# Side-chain replacements in a minibinder against a Bacillales peptidase S1 domain-containing protein

The target is a peptidase S1 domain-containing protein from Bacillales, possibly represented here by a single domain. Its site combines a largely hydrophobic helical patch, a lysine-rich strand and an arginine-bearing loop.

Target sequence: MACAKIKAVRQPDLVLITWTRNPLVAGSPRRITSFRVIGSAQPCRATLVTNGLLITALNCLLDDFKIVYQKKTTSISGYLLLQRFRVQ

Starting binder, a helical design of 89 residues: MTKEELKEIVSSIDRLYVKSRKPDGNLTLEDLEALEEKVKNLSMEDVAELKGAVRKKLKKKRGLDAKTDKEAQEFMVVISSAIDKALSQ

The predicted pose of the binder on its target:
């Protein structure tokens, strides 16, 4: 009988990011409107800044995270869900 | 990598770009995994060639400069990450 709670089992890290583009500025980049982290976003936590550039966060997070879901809620807004974990 | 393989992969990435630009279009996990599978056996030199060809195709066909078009920049970050992850297998 193996203990199912031993530390070899990894929990996923989840990052949910919502974003907007500024509709009054042509060509505006996507900026973070909110974020939530379950687990850890390290080393990328510092890139998750309200009104920060989404591309800065993605450049860091995508080293380890995968985009597992994303959706444009309007032409100028949407969200991404990113996930990281290792399975033994 | 043959020129035919390069053209096929570039075409598939262009189709992902078109999908991502639609008002209701998104790149899915399945889209990214399929790309990773297509490129998993490429060398570092092949990957550099592929990324250059994609940027050239988007500029030439779509009139976009990936260095100045914010949506194209964001697309290339996601695509480049998928390609690079396939190399680390």
């Amino acid at each position: 009988m193996a203990c199912a709670k031993i530390k070899a089992v990894r929990q996923p890290d989840l990052v949910l990011i919502t974003w907007t583009r500024n509709p009054l500025v042509a060509g505006s980049p996507r900026r973070i409107t909110s974020f939530r982290v379950i687990g850890s976003a390290q080393p990328c936590r510092a890139t998750l800044v309200t009104n920060g550039l989404l591309i800065t966060a993605l450049n860091c997070l995508l080293d380890d995270f995968k985009i597992v879901y994303q959706k444009k809620t309007t032409s100028i807004s949407g969200y991404l869900l990113l996930q990281r974990f290792r399975v033994q | 990598m043959t020129k035919e393989e390069l053209k096929e992969i570039v075409s598939s990435i262009d189709r992902l770009y078109v999908k991502s630009r639609k008002p209701d279009g998104n790149l899915t996990l399945e889209d990214l995994e399929a790309l990773e599978e297509k490129v998993k056996n490429l060398s570092m030199e092949d990957v550099a060639e592929l990324k250059g060809a994609v940027r050239k195709k988007l500029k030439k066909k779509r009139g976009l400069d990936a260095k100045t078009d914010k949506e194209a920049q964001e697309f290339m970050v996601v695509i480049s990450s998928a390609i690079d992850k396939a190399l680390s297998q």

All structures and outcomes described here are computed predictions, plausible but untested by experiment. Each candidate makes replacements in the incumbent, the best binder so far, and is ranked against it.

## Lysine in place of Glu74

With lysine in place of Glu74, the candidate ranks far lower than the start. In helix 4, the glutamate forms salt bridges with target Arg21 and Arg30 and hydrogen-bonds to the Arg30 backbone. Lysine probably repels these arginines, and no reliable binding arrangement emerges.

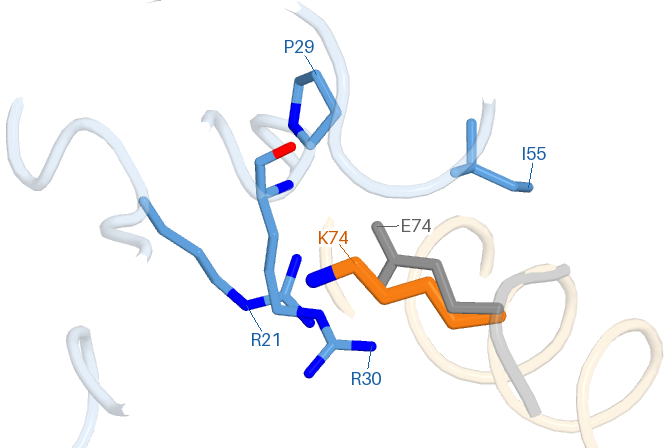
Lysine (orange) in place of Glu74 (gray), overlaid on the earlier pose, with target Arg21, Pro29, Arg30 and Ile55 (blue). Each close-up shows one of several predicted models, with close polar atoms joined by dashes; only those that persist from model to model count as bonds in the text.

## Alanine in place of Leu27, threonine in place of Ser81

Alanine at 27 with threonine at 81 ranks much lower. Loop residue Leu27 makes a backbone hydrogen bond to target Gln70, while Ser81 in helix 4 bonds to the backbone of target Leu62. The candidate cannot be placed confidently, and either replacement could be responsible.

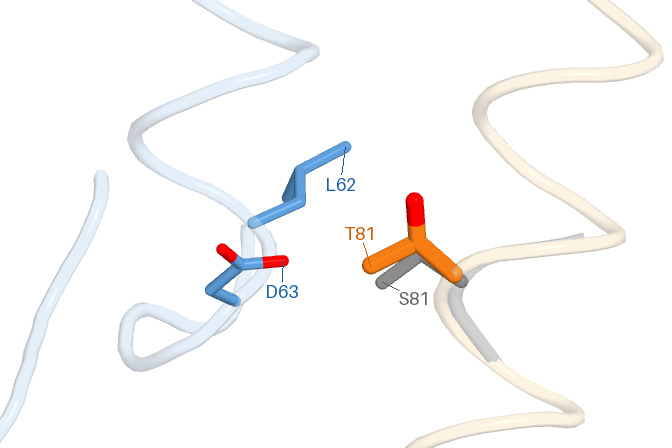
Threonine in place of Ser81, overlaid on the earlier pose, with target Leu62 and Asp63.

## Arginine in place of Lys85

Arginine in place of Lys85 ranks higher and is carried forward. This helix 4 position keeps its hydrogen bonds to the backbone of target Leu62 and Phe65 and now also rests against target Lys66. The broad guanidinium group plausibly offers more packing surface while still donating hydrogen bonds.

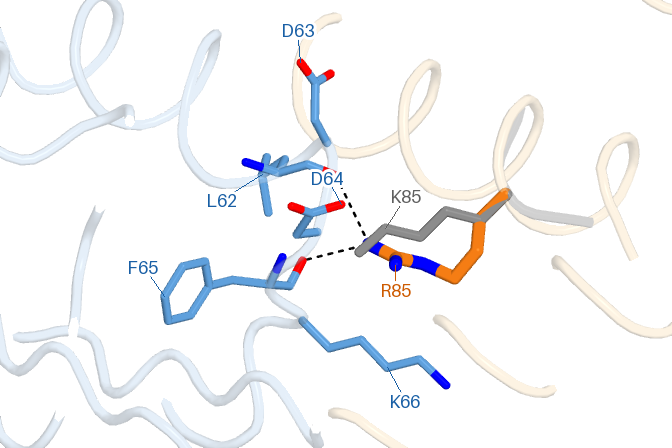
Arginine in place of Lys85, with target Leu62, Phe65 and Lys66.

## Glutamine in place of Asn26, phenylalanine in place of Gln73

Combining glutamine at 26 with phenylalanine at 73 ranks far lower. Loop residue Asn26 lies against target Gln70 and Lys71 and bonds to the Lys72 backbone; Gln73 in helix 4 touches target Ile55. Either larger side chain might fit poorly, but there is no dependable complex to inspect.

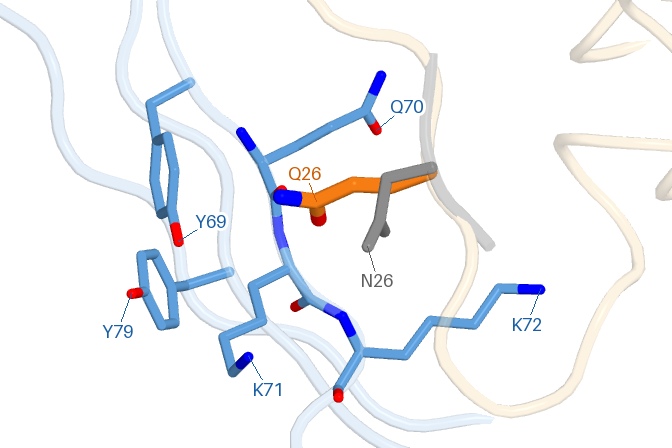
Glutamine in place of Asn26, overlaid on the earlier pose, with target Gln70, Lys71 and Lys72.

## Glutamate in place of Leu29, tyrosine in place of Ala72

The candidate carrying Glu29 and Tyr72 ranks much lower, and its placement is uncertain. Leu29 in helix 2 covers target Val68, whereas Ala72 in helix 4 has no consistent target contact. Charge may spoil the hydrophobic contact, or tyrosine may disturb the binder's own packing.

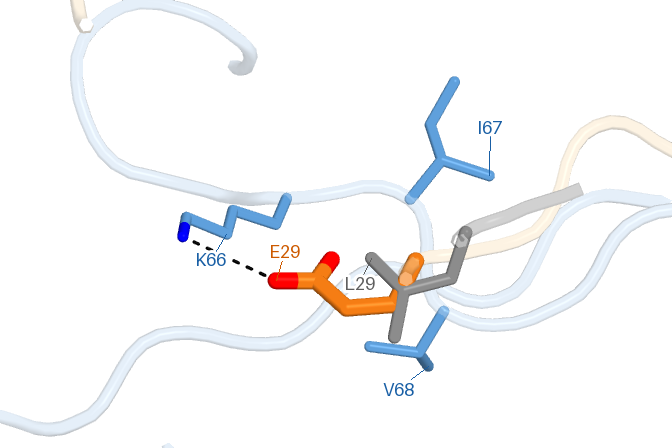
Glutamate in place of Leu29, with target Lys66, Ile67 and Val68.

## Serine in place of Val77

Serine in place of Val77 ranks far lower. From helix 4, valine nestles against target Ile55, Leu58 and Asn59. Small, polar serine probably leaves this patch poorly covered, and the candidate finds no convincing position.

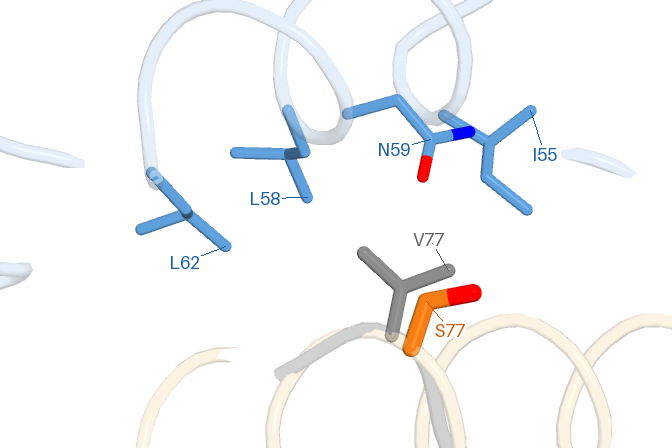
Serine in place of Val77, overlaid on the earlier pose, with target Ile55, Leu58, Asn59 and Leu62.

## Isoleucine in place of Leu27, leucine in place of Val77

Together, isoleucine at 27 and leucine at 77 rank much lower. Docking becomes uncertain, so neither the backbone bond to target Gln70 nor the packing around target Leu58 can be confirmed. Both replacements stay hydrophobic, suggesting that shape matters at one position or both.

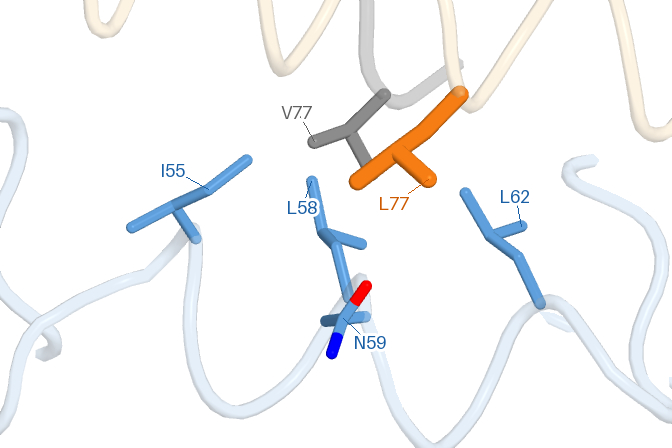
Leucine in place of Val77, with target Ile55, Leu58, Asn59 and Leu62.

## Aspartate in place of Asn26

With aspartate in place of Asn26, the candidate ranks far higher and becomes the incumbent. It preserves the contacts with target Gln70, Lys71 and the Lys72 backbone, and adds a salt bridge to Lys72. The likely advantage is a complementary charge with almost no change of shape.

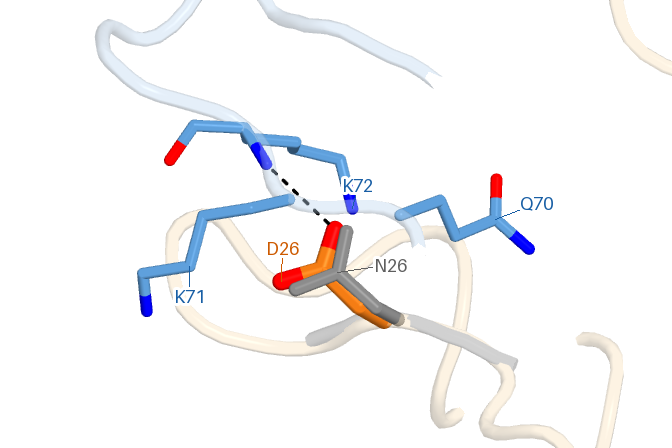
Aspartate in place of Asn26, with target Gln70, Lys71 and Lys72.

## Tryptophan in place of Ser20, glutamine in place of Glu74

Tryptophan at 20 plus glutamine at 74 ranks far lower, and the binder docks differently. Position 20, in helix 1, trades its backbone bond to target Lys72 for contacts with target Leu16 and Arg36. Position 74 leaves its arginine partners for target Leu16 and Tyr79. Added bulk, lost charge or both may cause the move.

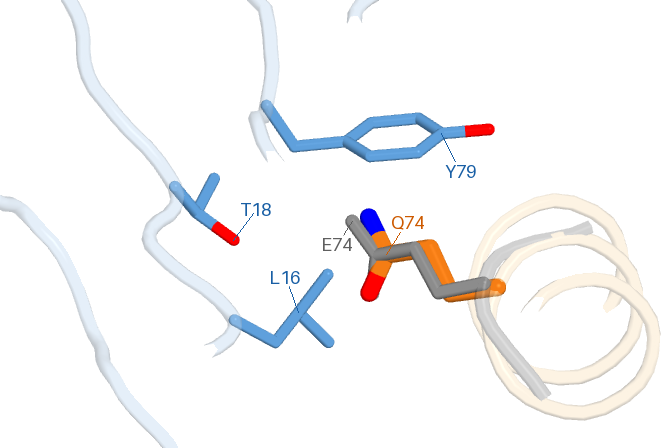
Glutamine in place of Glu74, the old binder overlaid on the new pose, with target Leu16, Thr18 and Tyr79.

## Tyrosine in place of Arg85

Putting tyrosine in place of Arg85 sends the ranking much lower, with no trustworthy pose. Its rigid ring and lone hydroxyl probably cannot reproduce arginine's hydrogen bonds to the backbone of target Leu62 and Phe65.

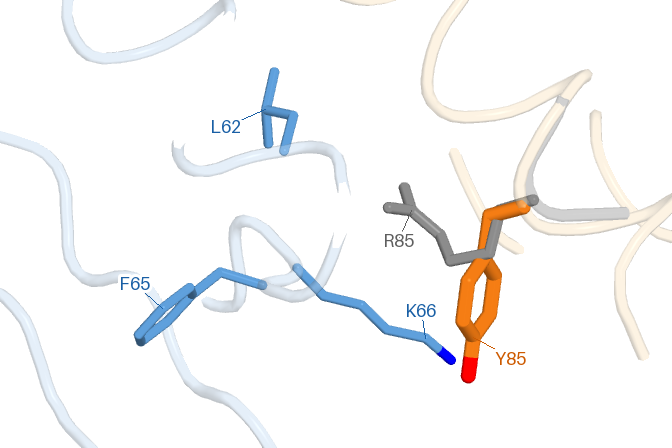
Tyrosine in place of Arg85, overlaid on the earlier pose, with target Leu62, Phe65 and Lys66.

## Tryptophan in place of Lys22

Tryptophan in place of Lys22 ranks far lower and leaves the docking unresolved. This loop residue holds target Lys72 through a backbone hydrogen bond, which tryptophan could in principle also make, so the contacts do not explain the result.

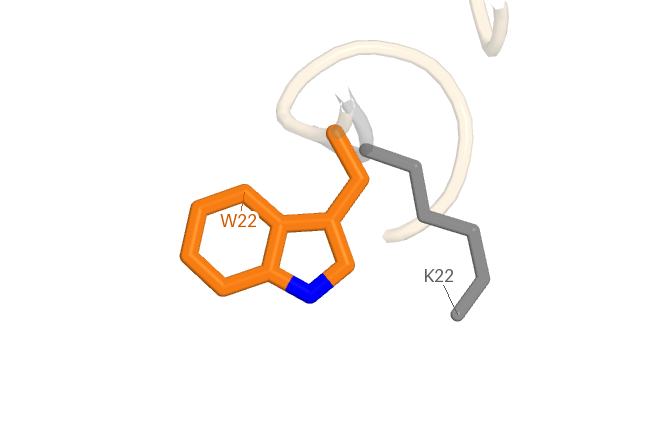
Tryptophan in place of Lys22, with no target residue near enough to draw.

## Glutamate in place of Arg85

The candidate with glutamate in place of Arg85 ranks much lower and lacks a reliable pose. Unlike lysine or arginine, a carboxylate cannot donate hydrogen bonds to the backbone carbonyls of target Leu62 and Phe65, which probably explains the loss.

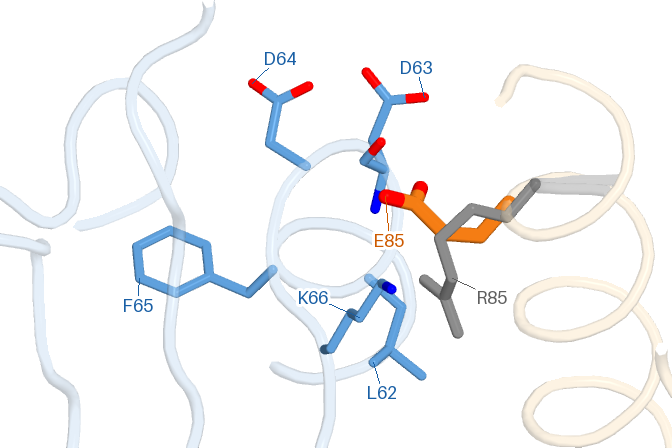
Glutamate in place of Arg85, overlaid on the earlier pose, with target Leu62, Phe65 and Lys66.

## Arginine in place of Ser20

Arginine in place of Ser20 ranks far lower. The backbone bond to target Lys72 survives, but the new positive charge sits near target Arg30. Binder Asp26 gains a salt bridge to Arg30 while losing target Lys71 and the Lys72 backbone. Repulsion and this rearrangement seem to outweigh gains between binder Glu33 and target Lys66, and binder Ser81 and target Leu62.

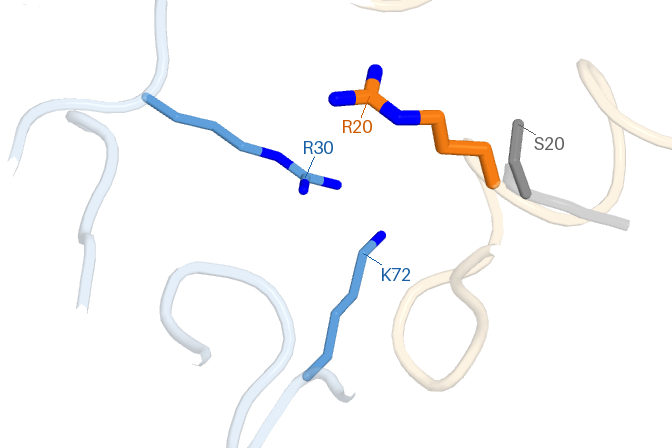
Arginine in place of Ser20, with target Arg30 and Lys72.

## Arginine in place of Leu27

With arginine in place of Leu27, the design ranks much lower and cannot be positioned reliably. Leucine's bond to target Gln70 uses its backbone and offers no direct explanation. Its side chain may support the binder's loop, which would also fit the alanine and isoleucine candidates.

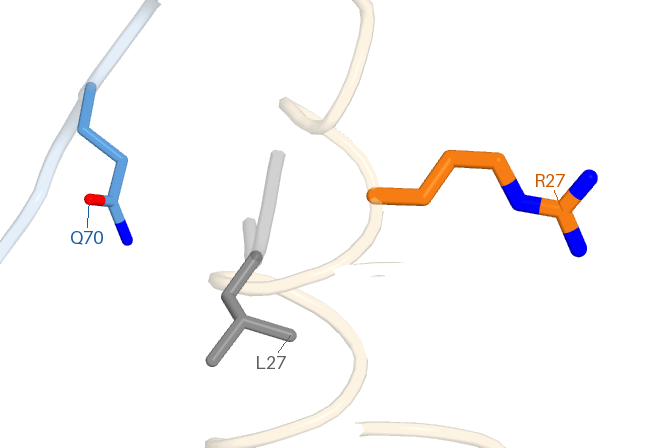
Arginine in place of Leu27, overlaid on the earlier pose, with target Gln70.

## Glutamine in place of Arg21, isoleucine in place of Val78

Glutamine at 21 with isoleucine at 78 ranks higher, and both join the incumbent. Binder position 21, in helix 1, has no persistent target contact before or after. In helix 4, Ile78 keeps valine's contact with target Ile67 and also reaches Leu58. Binder Leu64 and Glu71 gain packing against target Ala26 and Gly27 respectively, while binder Glu74 loses its bridge to target Arg21. Fuller hydrophobic packing is a plausible cause, though neither replacement is tested alone.

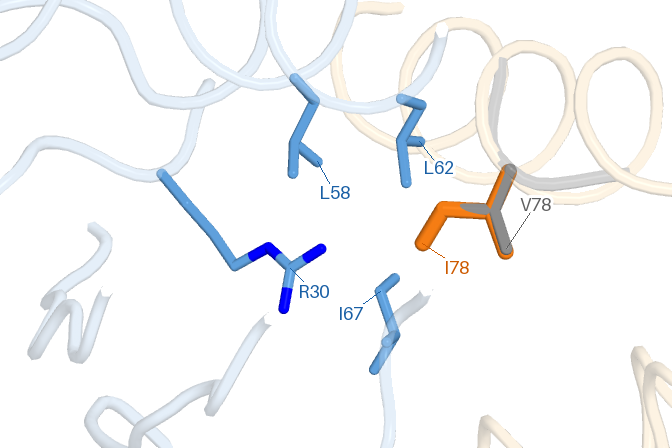
Isoleucine in place of Val78, with target Arg30, Leu58, Leu62 and Ile67.

## Asparagine in place of Arg62

Asparagine in place of Arg62 ranks lower. The helix 3 arginine only grazes target Gly27, and asparagine makes no lasting contact. Binder Leu64 also loses target Ala26, and binder Lys70 and Glu71 lose their backbone bonds to Gly27, although binder Glu74 regains target Arg21. Arginine may support this region indirectly.

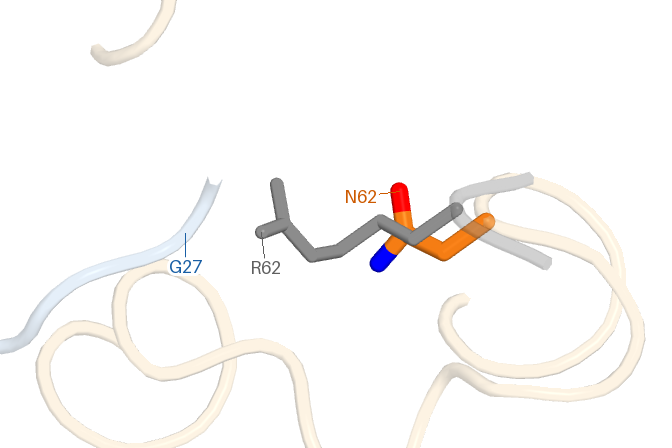
Asparagine in place of Arg62, with target Gly27.

## Glutamate in place of Lys70

The ranking is far lower with glutamate in place of Lys70. This helix 4 position still touches target Pro29, but it and binder Glu71 lose their backbone bonds to target Gly27, and binder Leu64 leaves target Ala26. Binder Glu74 regains target Arg21, and binder Arg85 sheds a like-charge approach to target Lys66, but the loosened loop contacts apparently matter more.

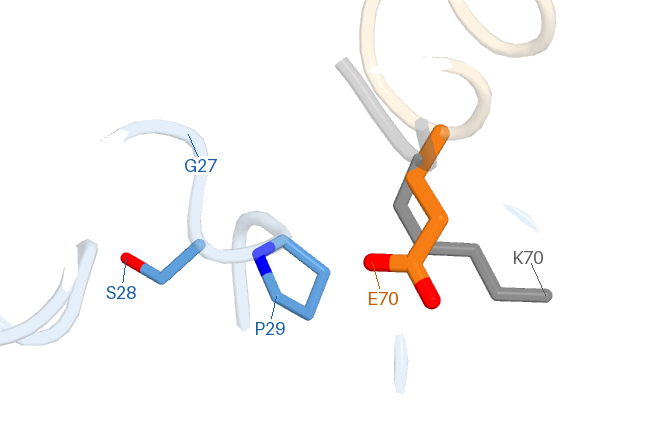
Glutamate in place of Lys70, with target Gly27, Ser28 and Pro29.

## The resulting design and the target's preferences

The best design carries Gln21, Asp26, Ile78 and Arg85. It ranks far higher than the start, and its interface is predicted with confidence.

Final sequence: MTKEELKEIVSSIDRLYVKSQKPDGDLTLEDLEALEEKVKNLSMEDVAELKGAVRKKLKKKRGLDAKTDKEAQEFMVIISSAIDRALSQ

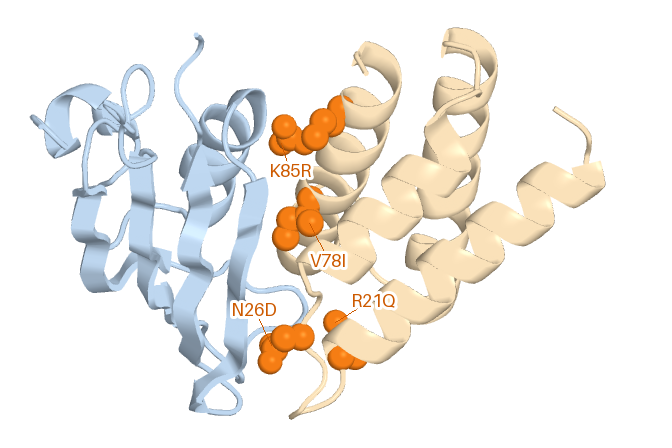
The final complex, target pale blue and binder pale orange, with side chains that differ from the start as orange spheres.

Along the target's strand, the predictions favor backbone hydrogen bonds from binder positions 20, 22, 25 and 27 to target Gln70 and Lys72. They also favor a short acidic side chain at 26, paired with Lys72, and designs that retain leucine at 27 and, over target Val68, at 29.

On binder helix 4, they favor branched hydrophobic side chains, Val77 and Ile78, against target Ile55, Leu58 and Ile67, with small Ser81 beside target Leu62. Binder Glu71 and Glu74 complement target Arg21 and Arg30, while binder Lys70 meets the target's loop at Gly27 and Pro29. Position 85 is best served by a long hydrogen-bond donor, preferably arginine, reaching the backbone of target Phe65.

The predictions argue against charge reversal at binder positions 70, 74 and 85, arginine at 20 or 27, aromatic replacements at 22 or 85, serine at 77 and asparagine at 62. They favor modest changes that preserve a position's existing contacts and extend them.